# Minibinder variants against an Aminivibrio TNase-like domain

The binder covers a patch on a TNase-like domain-containing protein from Aminivibrio sp., where a short helix lies beside a strand and a proline-containing loop, with charged side chains around the rim. All structures and binding outcomes here are computed, and none is measured.

Target: MEEAARSGAGLWSRSENRIFNPSQVWSEATVLAGSFVTVRMTLERVEERGRRILLSQGRLTVTAYRNSRTEALLGLRKGDRVTVRGKLVLSPRGCEIPVASFLQVSRDSDG

Starting binder, 71 residues: DDYYSDEFKELVKEFLELKKEIKKAAKKGKKDKKLKKKAKKFIKKAKNSKVDKAVVKLMMNYIKNGLKAAN

Predicted complex (target, then binder):
């Protein structure tokens, strides 16, 4: 009945303005691949592997090459709630959001 | 480690291309036997890759559901 509402208000993609959790992103990863997404996640791991920083929950990994723009991400800890904005890509073991700057990752205030 | 082999990058490119073709076919609501064969070849290639089975299954489900919608 509501065709305009079903088409996502026509003017914005629901994927573009929707805030996902990692489980939702993964379940729709093939639909979302190549698109910019906003994901709110609770970090299960904060790792540095080689020259890369990895922030993960479930099948979603946020990755960054370590440099002056991304080094601040190493201050994040397991259990931190963060909101990440970036392009979703498929990876061999799940899906990934590569980020080039700490500005793409913000610590959440639950208030 | 496994930061995106050339083979994986190519597989993703092929998937995204197939995704576009399936979307077009679904909009027309028209069966496309050539597209179905292309999808089968892709699925066989993906299954033979080193990509995690869960990722391959997600791709397969997208393709199968998309081809149904093209009917």
């Amino acid at each position: 009945m509501e065709e305009a509402a079903r088409s996502g208000a026509g003017l914005w993609s629901r994927s573009e303005n929707r805030i996902f959790n990692p489980s939702q992103v993964w379940s729709e990863a093939t639909v979302l691949a190549g698109s910019f997404v906003t994901v709110r996640m609770t970090l299960e791991r904060v790792e540095e592997r080689g020259r890369r920083i990895l922030l993960s929950q479930g099948r979603l990994t946020v990755t960054a090459y370590r440099n002056s723009r991304t080094e601040a991400l190493l201050g994040l800890r397991k259990g931190d709630r963060v909101t990440v904005r970036g392009k979703l890509v498929l990876s061999p073991r799940g899906c990934e959001i590569p980020v080039a700057s700490f500005l793409q990752v913000s610590r959440d205030s639950d208030g | 480690d496994d930061y995106y082999s050339d083979e994986f990058k190519e597989l993703v490119k092929e998937f995204l291309e197939l995704k576009k073709e399936i979307k077009k076919a679904a909009k027309k609501g028209k069966k496309d036997k050539k597209l179905k064969k292309k999808a089968k070849k892709f699925i066989k290639k993906a299954k033979n890759s080193k990509v995690d089975k869960a990722v391959v299954k997600l791709m397969m489900n997208y393709i199968k559901n998309g081809l149904k919608a093209a009917n």

Each variant is built on the incumbent, the best design so far, and compared with it. Replaced residues are the binder's, and their contact partners are the target's.

## Around the target's Pro92 loop and Trp26 helix

The first variant is F8Y+A54G. Phe8, in the binder's helix 1, rests on the target's Leu90, Ser91 and Pro92, while Ala54, in helix 3, meets Trp26. As a result, predicted affinity falls sharply. No reliable binding mode emerges. The added hydroxyl may fit poorly, or glycine may loosen the helix.

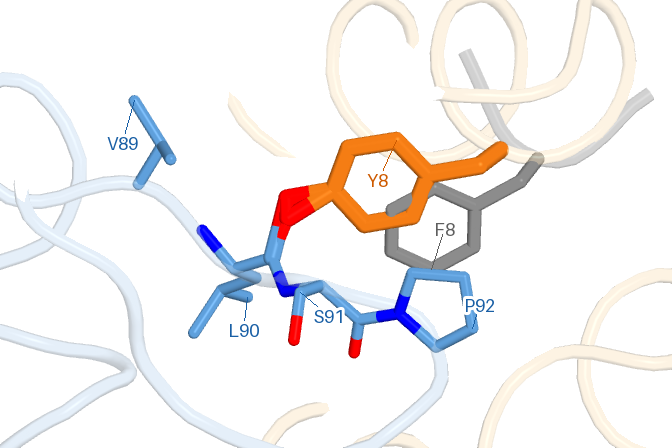
F8Y beside the target's Leu90, Ser91 and Pro92, with the old side chain gray, the new one orange and target residues blue. These views use one predicted model apiece and draw its polar contacts as dashes; only those that persist from model to model count as bonds in the text.

In V51A+Y62F, the loop residue Val51 starts against Pro92, and Tyr62 of helix 3 against Thr30 and Val31. With both installed, the design is predicted to be a superior binder, and it becomes the incumbent. Ala51 only grazes Pro92, while Phe62 keeps both partners. The hydroxyl appears dispensable, though either replacement could supply the gain.

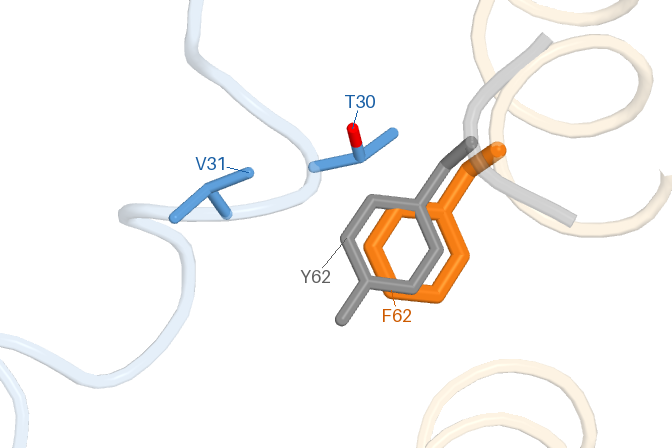
Y62F next to the target's Thr30 and Val31.

V55L+M59N alters helix 3, where Val55 touches Trp26 and Arg93, and Met59 touches Leu90. This variant is expected to lose much of its affinity. The model cannot place it with confidence. Leucine may crowd the site, and asparagine is a poor match for a hydrocarbon partner.

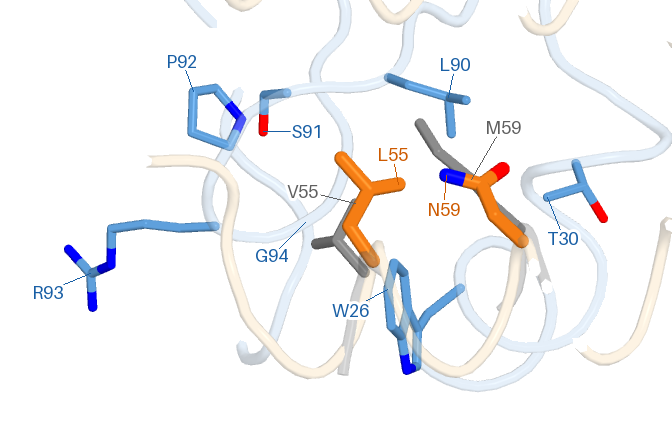
V55L+M59N overlaid on the earlier pose, near the target's Trp26, Leu90 and Arg93.

Y4N+D52Y changes two loop residues. Tyr4 lies on Ser91 and Pro92, while Asp52 forms a salt bridge with Arg59 and a backbone-to-backbone hydrogen bond with Pro92. Against the target, the pair makes for a much worse predicted binder. Its placement is uncertain, plausibly because a packing ring and a complementary charge disappear together.

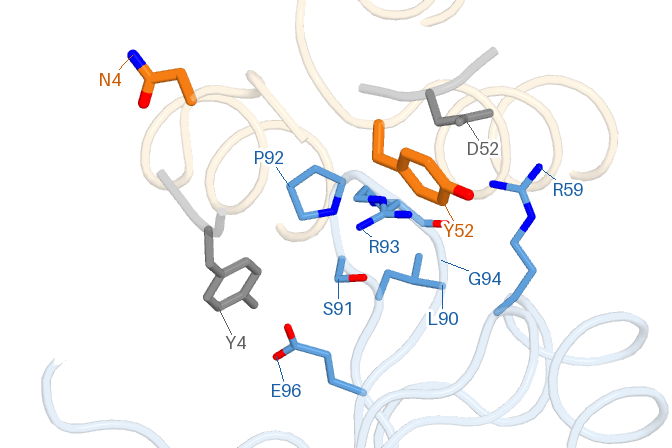
Y4N+D52Y overlaid on the earlier pose, near the target's Arg59, Ser91 and Pro92.

D1Q+F8W replaces Asp1, which pairs with Arg49 in the incumbent, and Phe8, on Leu90 through Pro92. The modelled association seems to improve, and both replacements carry forward. Gln1 has no lasting partner, but Trp8 keeps the packing and hydrogen-bonds to the Leu90 backbone. The binder's Ala51 also settles onto Pro92. The indole, with its broad face and NH donor, may help, though its effect is not isolated.

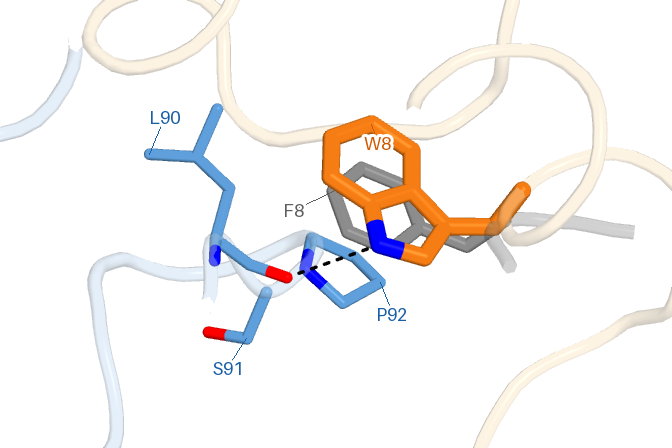
F8W against the target's Leu90, Ser91 and Pro92.

Y3K+W8M replaces that tryptophan along with Tyr3, which leans on Arg52 and hydrogen-bonds to it. As a result, computed affinity drops steeply. No dependable complex appears. Lysine may repel the arginine, and methionine offers no flat face to the Pro92 loop.

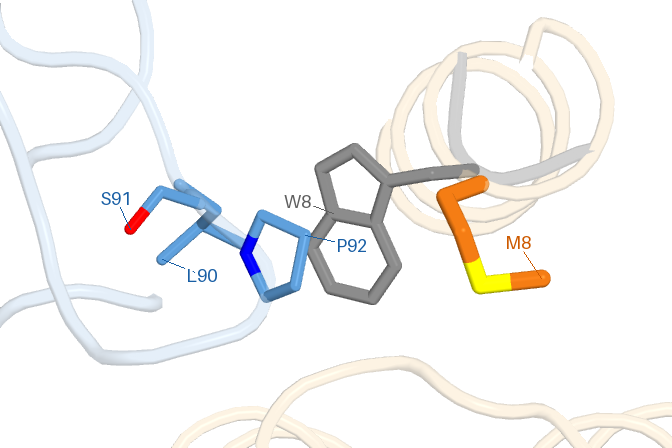
W8M overlaid on the earlier pose, beside the target's Leu90, Ser91 and Pro92.

W8F+L58K takes Trp8 off Leu90 through Pro92 and replaces Leu58, which covers Trp26, Ala29 and Thr30. The design is predicted to be a roughly equivalent binder, so the incumbent stays. Phe8 packs without the hydrogen bond. Lys58 still lies on Trp26 and bonds to the backbone of Trp26 and Ser27, while the binder's Ala54 gains contact with Trp26. These additions may offset the losses.

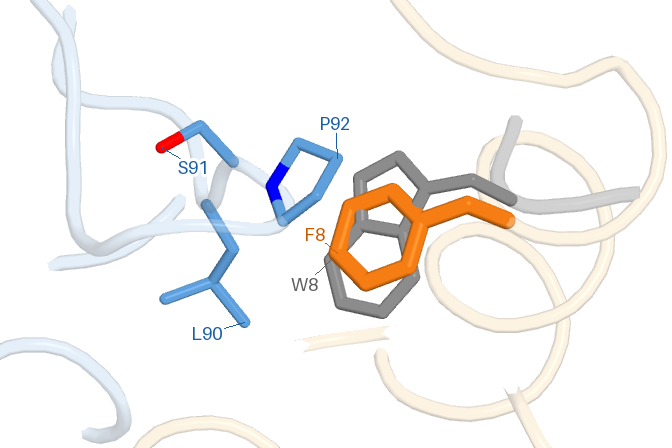
W8F at the target's Leu90, Ser91 and Pro92, with the old binder overlaid on the new pose.

## Around the target's Thr30 and Val31

Y3L+F62M exchanges the rings that meet Arg52 (Tyr3) and Thr30 and Val31 (Phe62). The variant is expected to lose affinity. Leu3 merely brushes Leu54 and Thr63, and Met62 keeps only Thr30. Both aliphatic side chains seem to cover these sites less well.

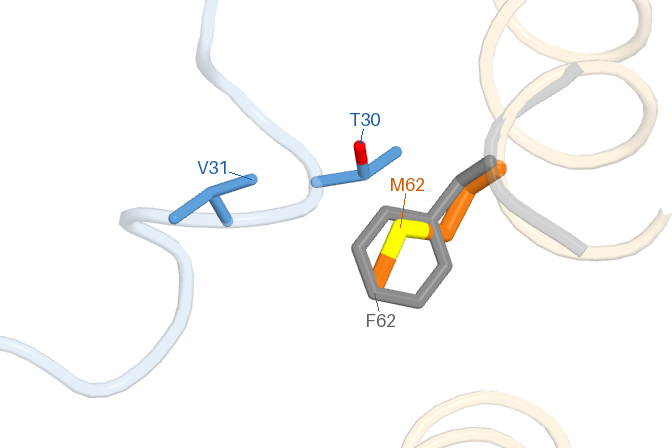
F62M beside the target's Thr30 and Val31.

In K19R+N65R, Lys19 of helix 1 starts out touching Val31 and hydrogen-bonded to the backbone of Thr30 and Val31. Asn65 of helix 3 has no persistent partner. The pair makes for a much better predicted binder, which becomes the incumbent. Arg19 extends the backbone bonding to Ala33, Arg65 bonds to the backbone of Ala9 and Gly10, and the binder's Phe62 gains Leu11. Arginine's reach and multiple donors suit exposed carbonyls, and probably help enlarge the interface.

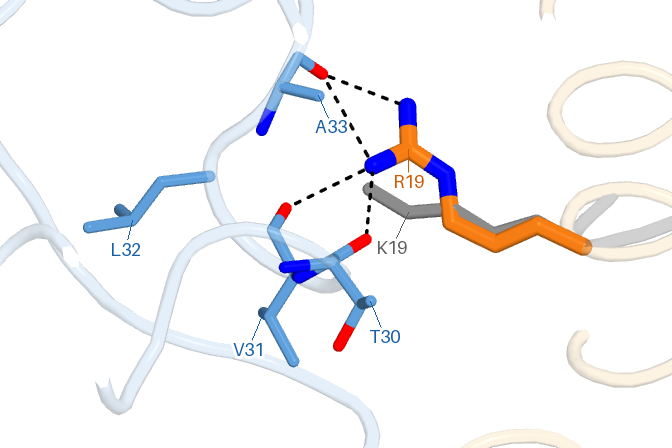
K19R along the target's Thr30 through Ala33, with the old binder overlaid on the new pose.

F62D+G66N replaces Phe62, now on Leu11, Thr30 and Val31, and Gly66, which skims Leu11. The modelled association seems to deteriorate severely. Asp62 hydrogen-bonds to Thr30 but leaves both nonpolar partners, and Asn66 finds none. Despite some new packing elsewhere, the binder's Arg19 loses its bonds to Val31 and Ala33, and its Lys23 leaves Trp12. A carboxylate likely suits this greasy patch badly.

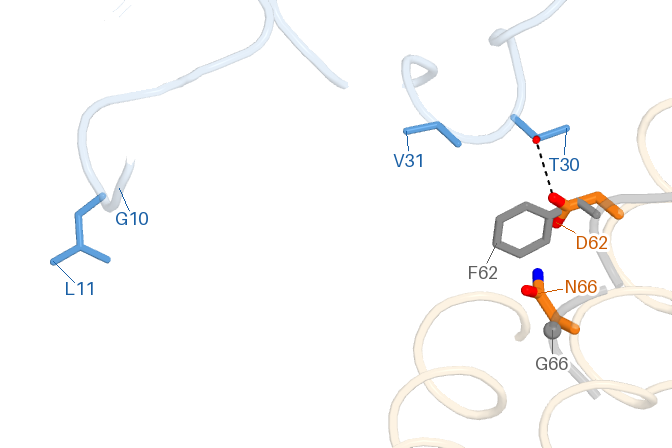
F62D+G66N near the target's Gly10, Leu11, Thr30 and Val31.

## From the target's Trp12 to Arg59

K23M+A54L replaces Lys23, which rests on Trp12, and Ala54, in faint contact with Trp26 and Arg59. As a result, predicted affinity decreases. Leu54 reaches Arg59, but Met23 lets go of Trp12, and the binder's Phe62 and Arg65 lose Ala9 through Leu11. A lysine charge near the indole may have helped hold that edge.

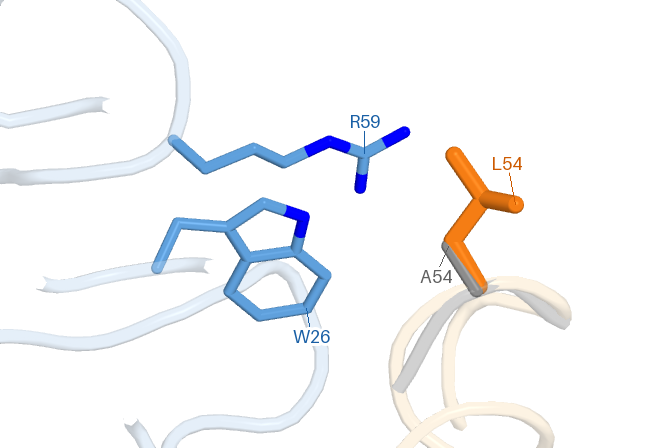
A54L near the target's Trp26 and Arg59.

L16I+F62M replaces Leu16, which grazes Ala33, and Phe62, on Leu11, Thr30 and Val31. The design is predicted to be a far inferior binder. Ile16 makes no stable contact, Met62 again retains only Thr30, and the binder's Arg65 loses its backbone bonds. Both methionine variants point toward a ring at position 62, though neither tests it alone.

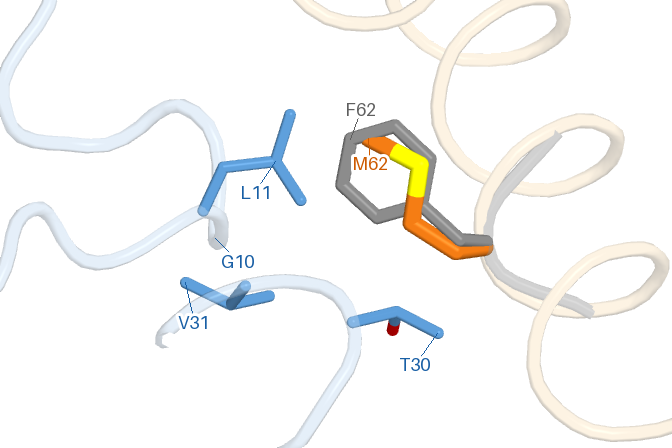
F62M amid the target's Gly10, Leu11, Thr30 and Val31.

K28L+L58H changes Lys28, which has no regular partner, and Leu58, on Trp26, Ala29 and Thr30. The variant is expected to roughly keep the incumbent's affinity, and is not adopted. Leu28 stays unengaged. His58 lies on Trp26 and bonds to its backbone, and the binder's Val55 gains Gly94. As with lysine, a polar bond may compensate for reduced packing.

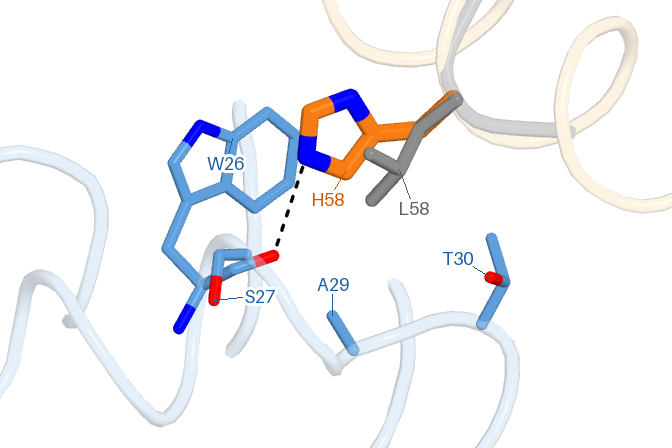
L58H beside the target's Trp26, Ser27, Ala29 and Thr30.

F15Y+L16F alters Phe15, which spans Thr30 and Leu90, and Leu16, at the edge of Ala33. The pair makes for a much worse predicted binder. Tyr15 keeps its packing and bonds to the Thr30 backbone, and Phe16 meets Ala33, but the binder's Arg65 loses Ala9 and Gly10. The local contacts do not explain the drop, although added bulk might shift the binder.

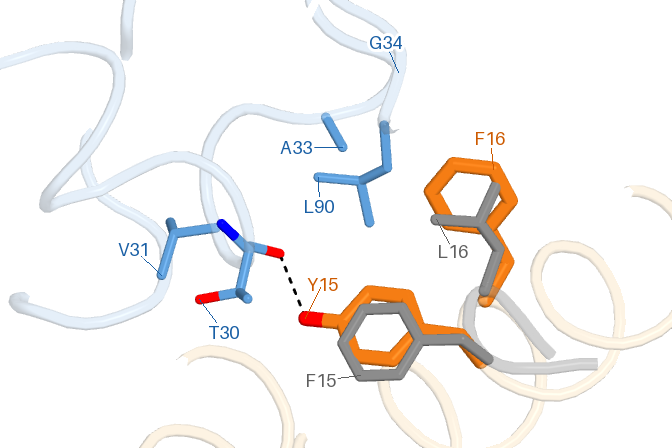
F15Y+L16F near the target's Thr30, Ala33 and Leu90.

K27P+D52E replaces Lys27, an unengaged helix 1 residue, and Asp52, bound to Arg59 and the Pro92 backbone. The modelled association seems to weaken. Glu52 preserves those interactions and touches Arg93, while Pro27 has no partner. The binder's Phe62 and Arg65 lose Ala9 through Leu11, perhaps because proline distorts the helix.

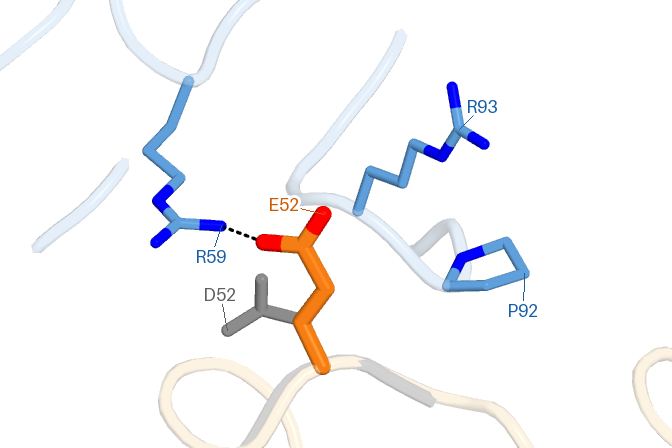
D52E beside the target's Arg59, Pro92 and Arg93.

## The target's backbone from Thr30 to Ala33

R19Y+K27R changes Arg19, bonded to the backbone of Thr30, Val31 and Ala33, and the unengaged Lys27. As a result, predicted affinity decreases greatly. The binder has no convincing placement. Tyrosine probably cannot serve those carbonyls as a flexible, positively charged donor can.

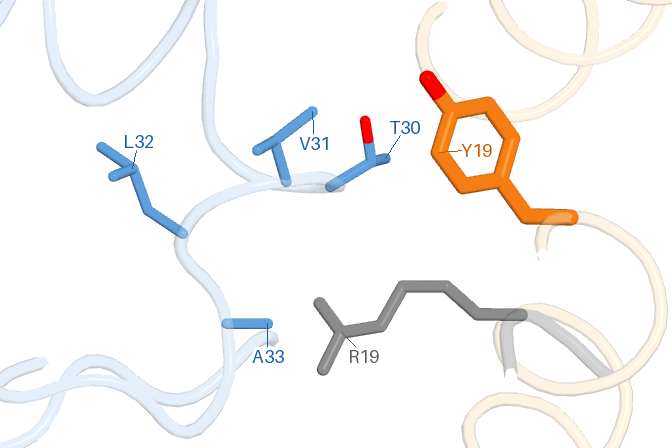
R19Y overlaid on the earlier pose, along the target's Thr30 through Ala33.

R19K+A26I replaces the same arginine and Ala26, which lightly touches Leu11. The design is predicted to be a markedly inferior binder. Lys19 keeps all the backbone partners and touches Val31, but Ile26 makes no lasting contact, and the binder's Phe62 and Arg65 lose Ala9 through Leu11. The bulkier isoleucine may disturb that edge, so lysine need not be the cause.

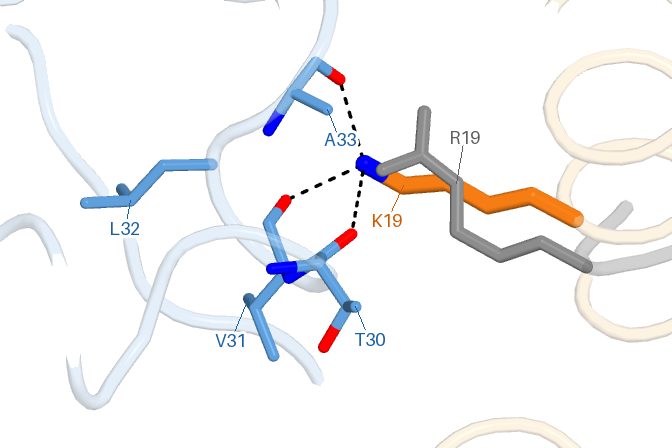
R19K along the target's Thr30 through Ala33.

## What this target wants

The best design carries D1Q+F8W+K19R+V51A+Y62F+N65R. Its predicted binding is far better than at the start, and its interface is modelled with confidence.

Final binder: QDYYSDEWKELVKEFLELRKEIKKAAKKGKKDKKLKKKAKKFIKKAKNSKADKAVVKLMMNFIKRGLKAAN

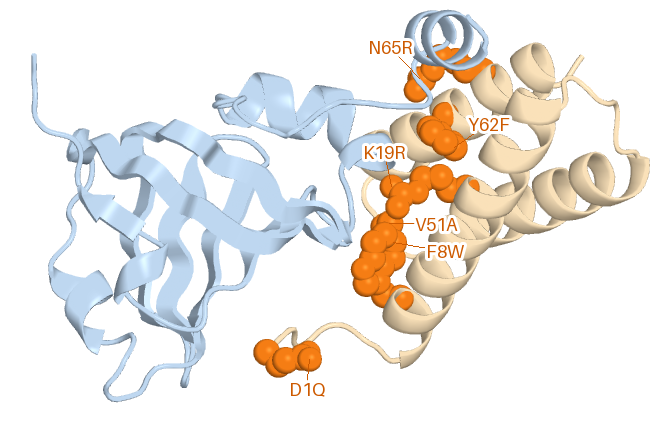
The final complex, with the target pale blue, the binder pale orange and side chains differing from the start as orange spheres.

The predictions favor an aromatic core on the binder: tryptophan or phenylalanine at position 8 against Leu90 through Pro92, Phe15 between Thr30 and Leu90, and Phe62 across Leu11, Thr30 and Val31. Tyr3 and Tyr4 cover Arg52 and the Pro92 loop, and Val55 meets Trp26. Position 58 appears to accept leucine, lysine or histidine.

Around that core, they favor long, positively charged donors facing the target's backbone, with Arg19 at Thr30, Val31 and Ala33, and Arg65 at Ala9 and Gly10. The binder's Lys23 lies on Trp12, and its acidic residue 52 pairs with Arg59.

They disfavor losing the core rings, placing an acid at 62, putting glycine or proline into the helices, and adding bulk at 15, 16, 26 or 55. Since every replacement came paired, these preferences are inferences. Several variants with weaker predicted binding kept or added local contacts while losing the target's Ala9 through Leu11, so that edge is worth checking after any change.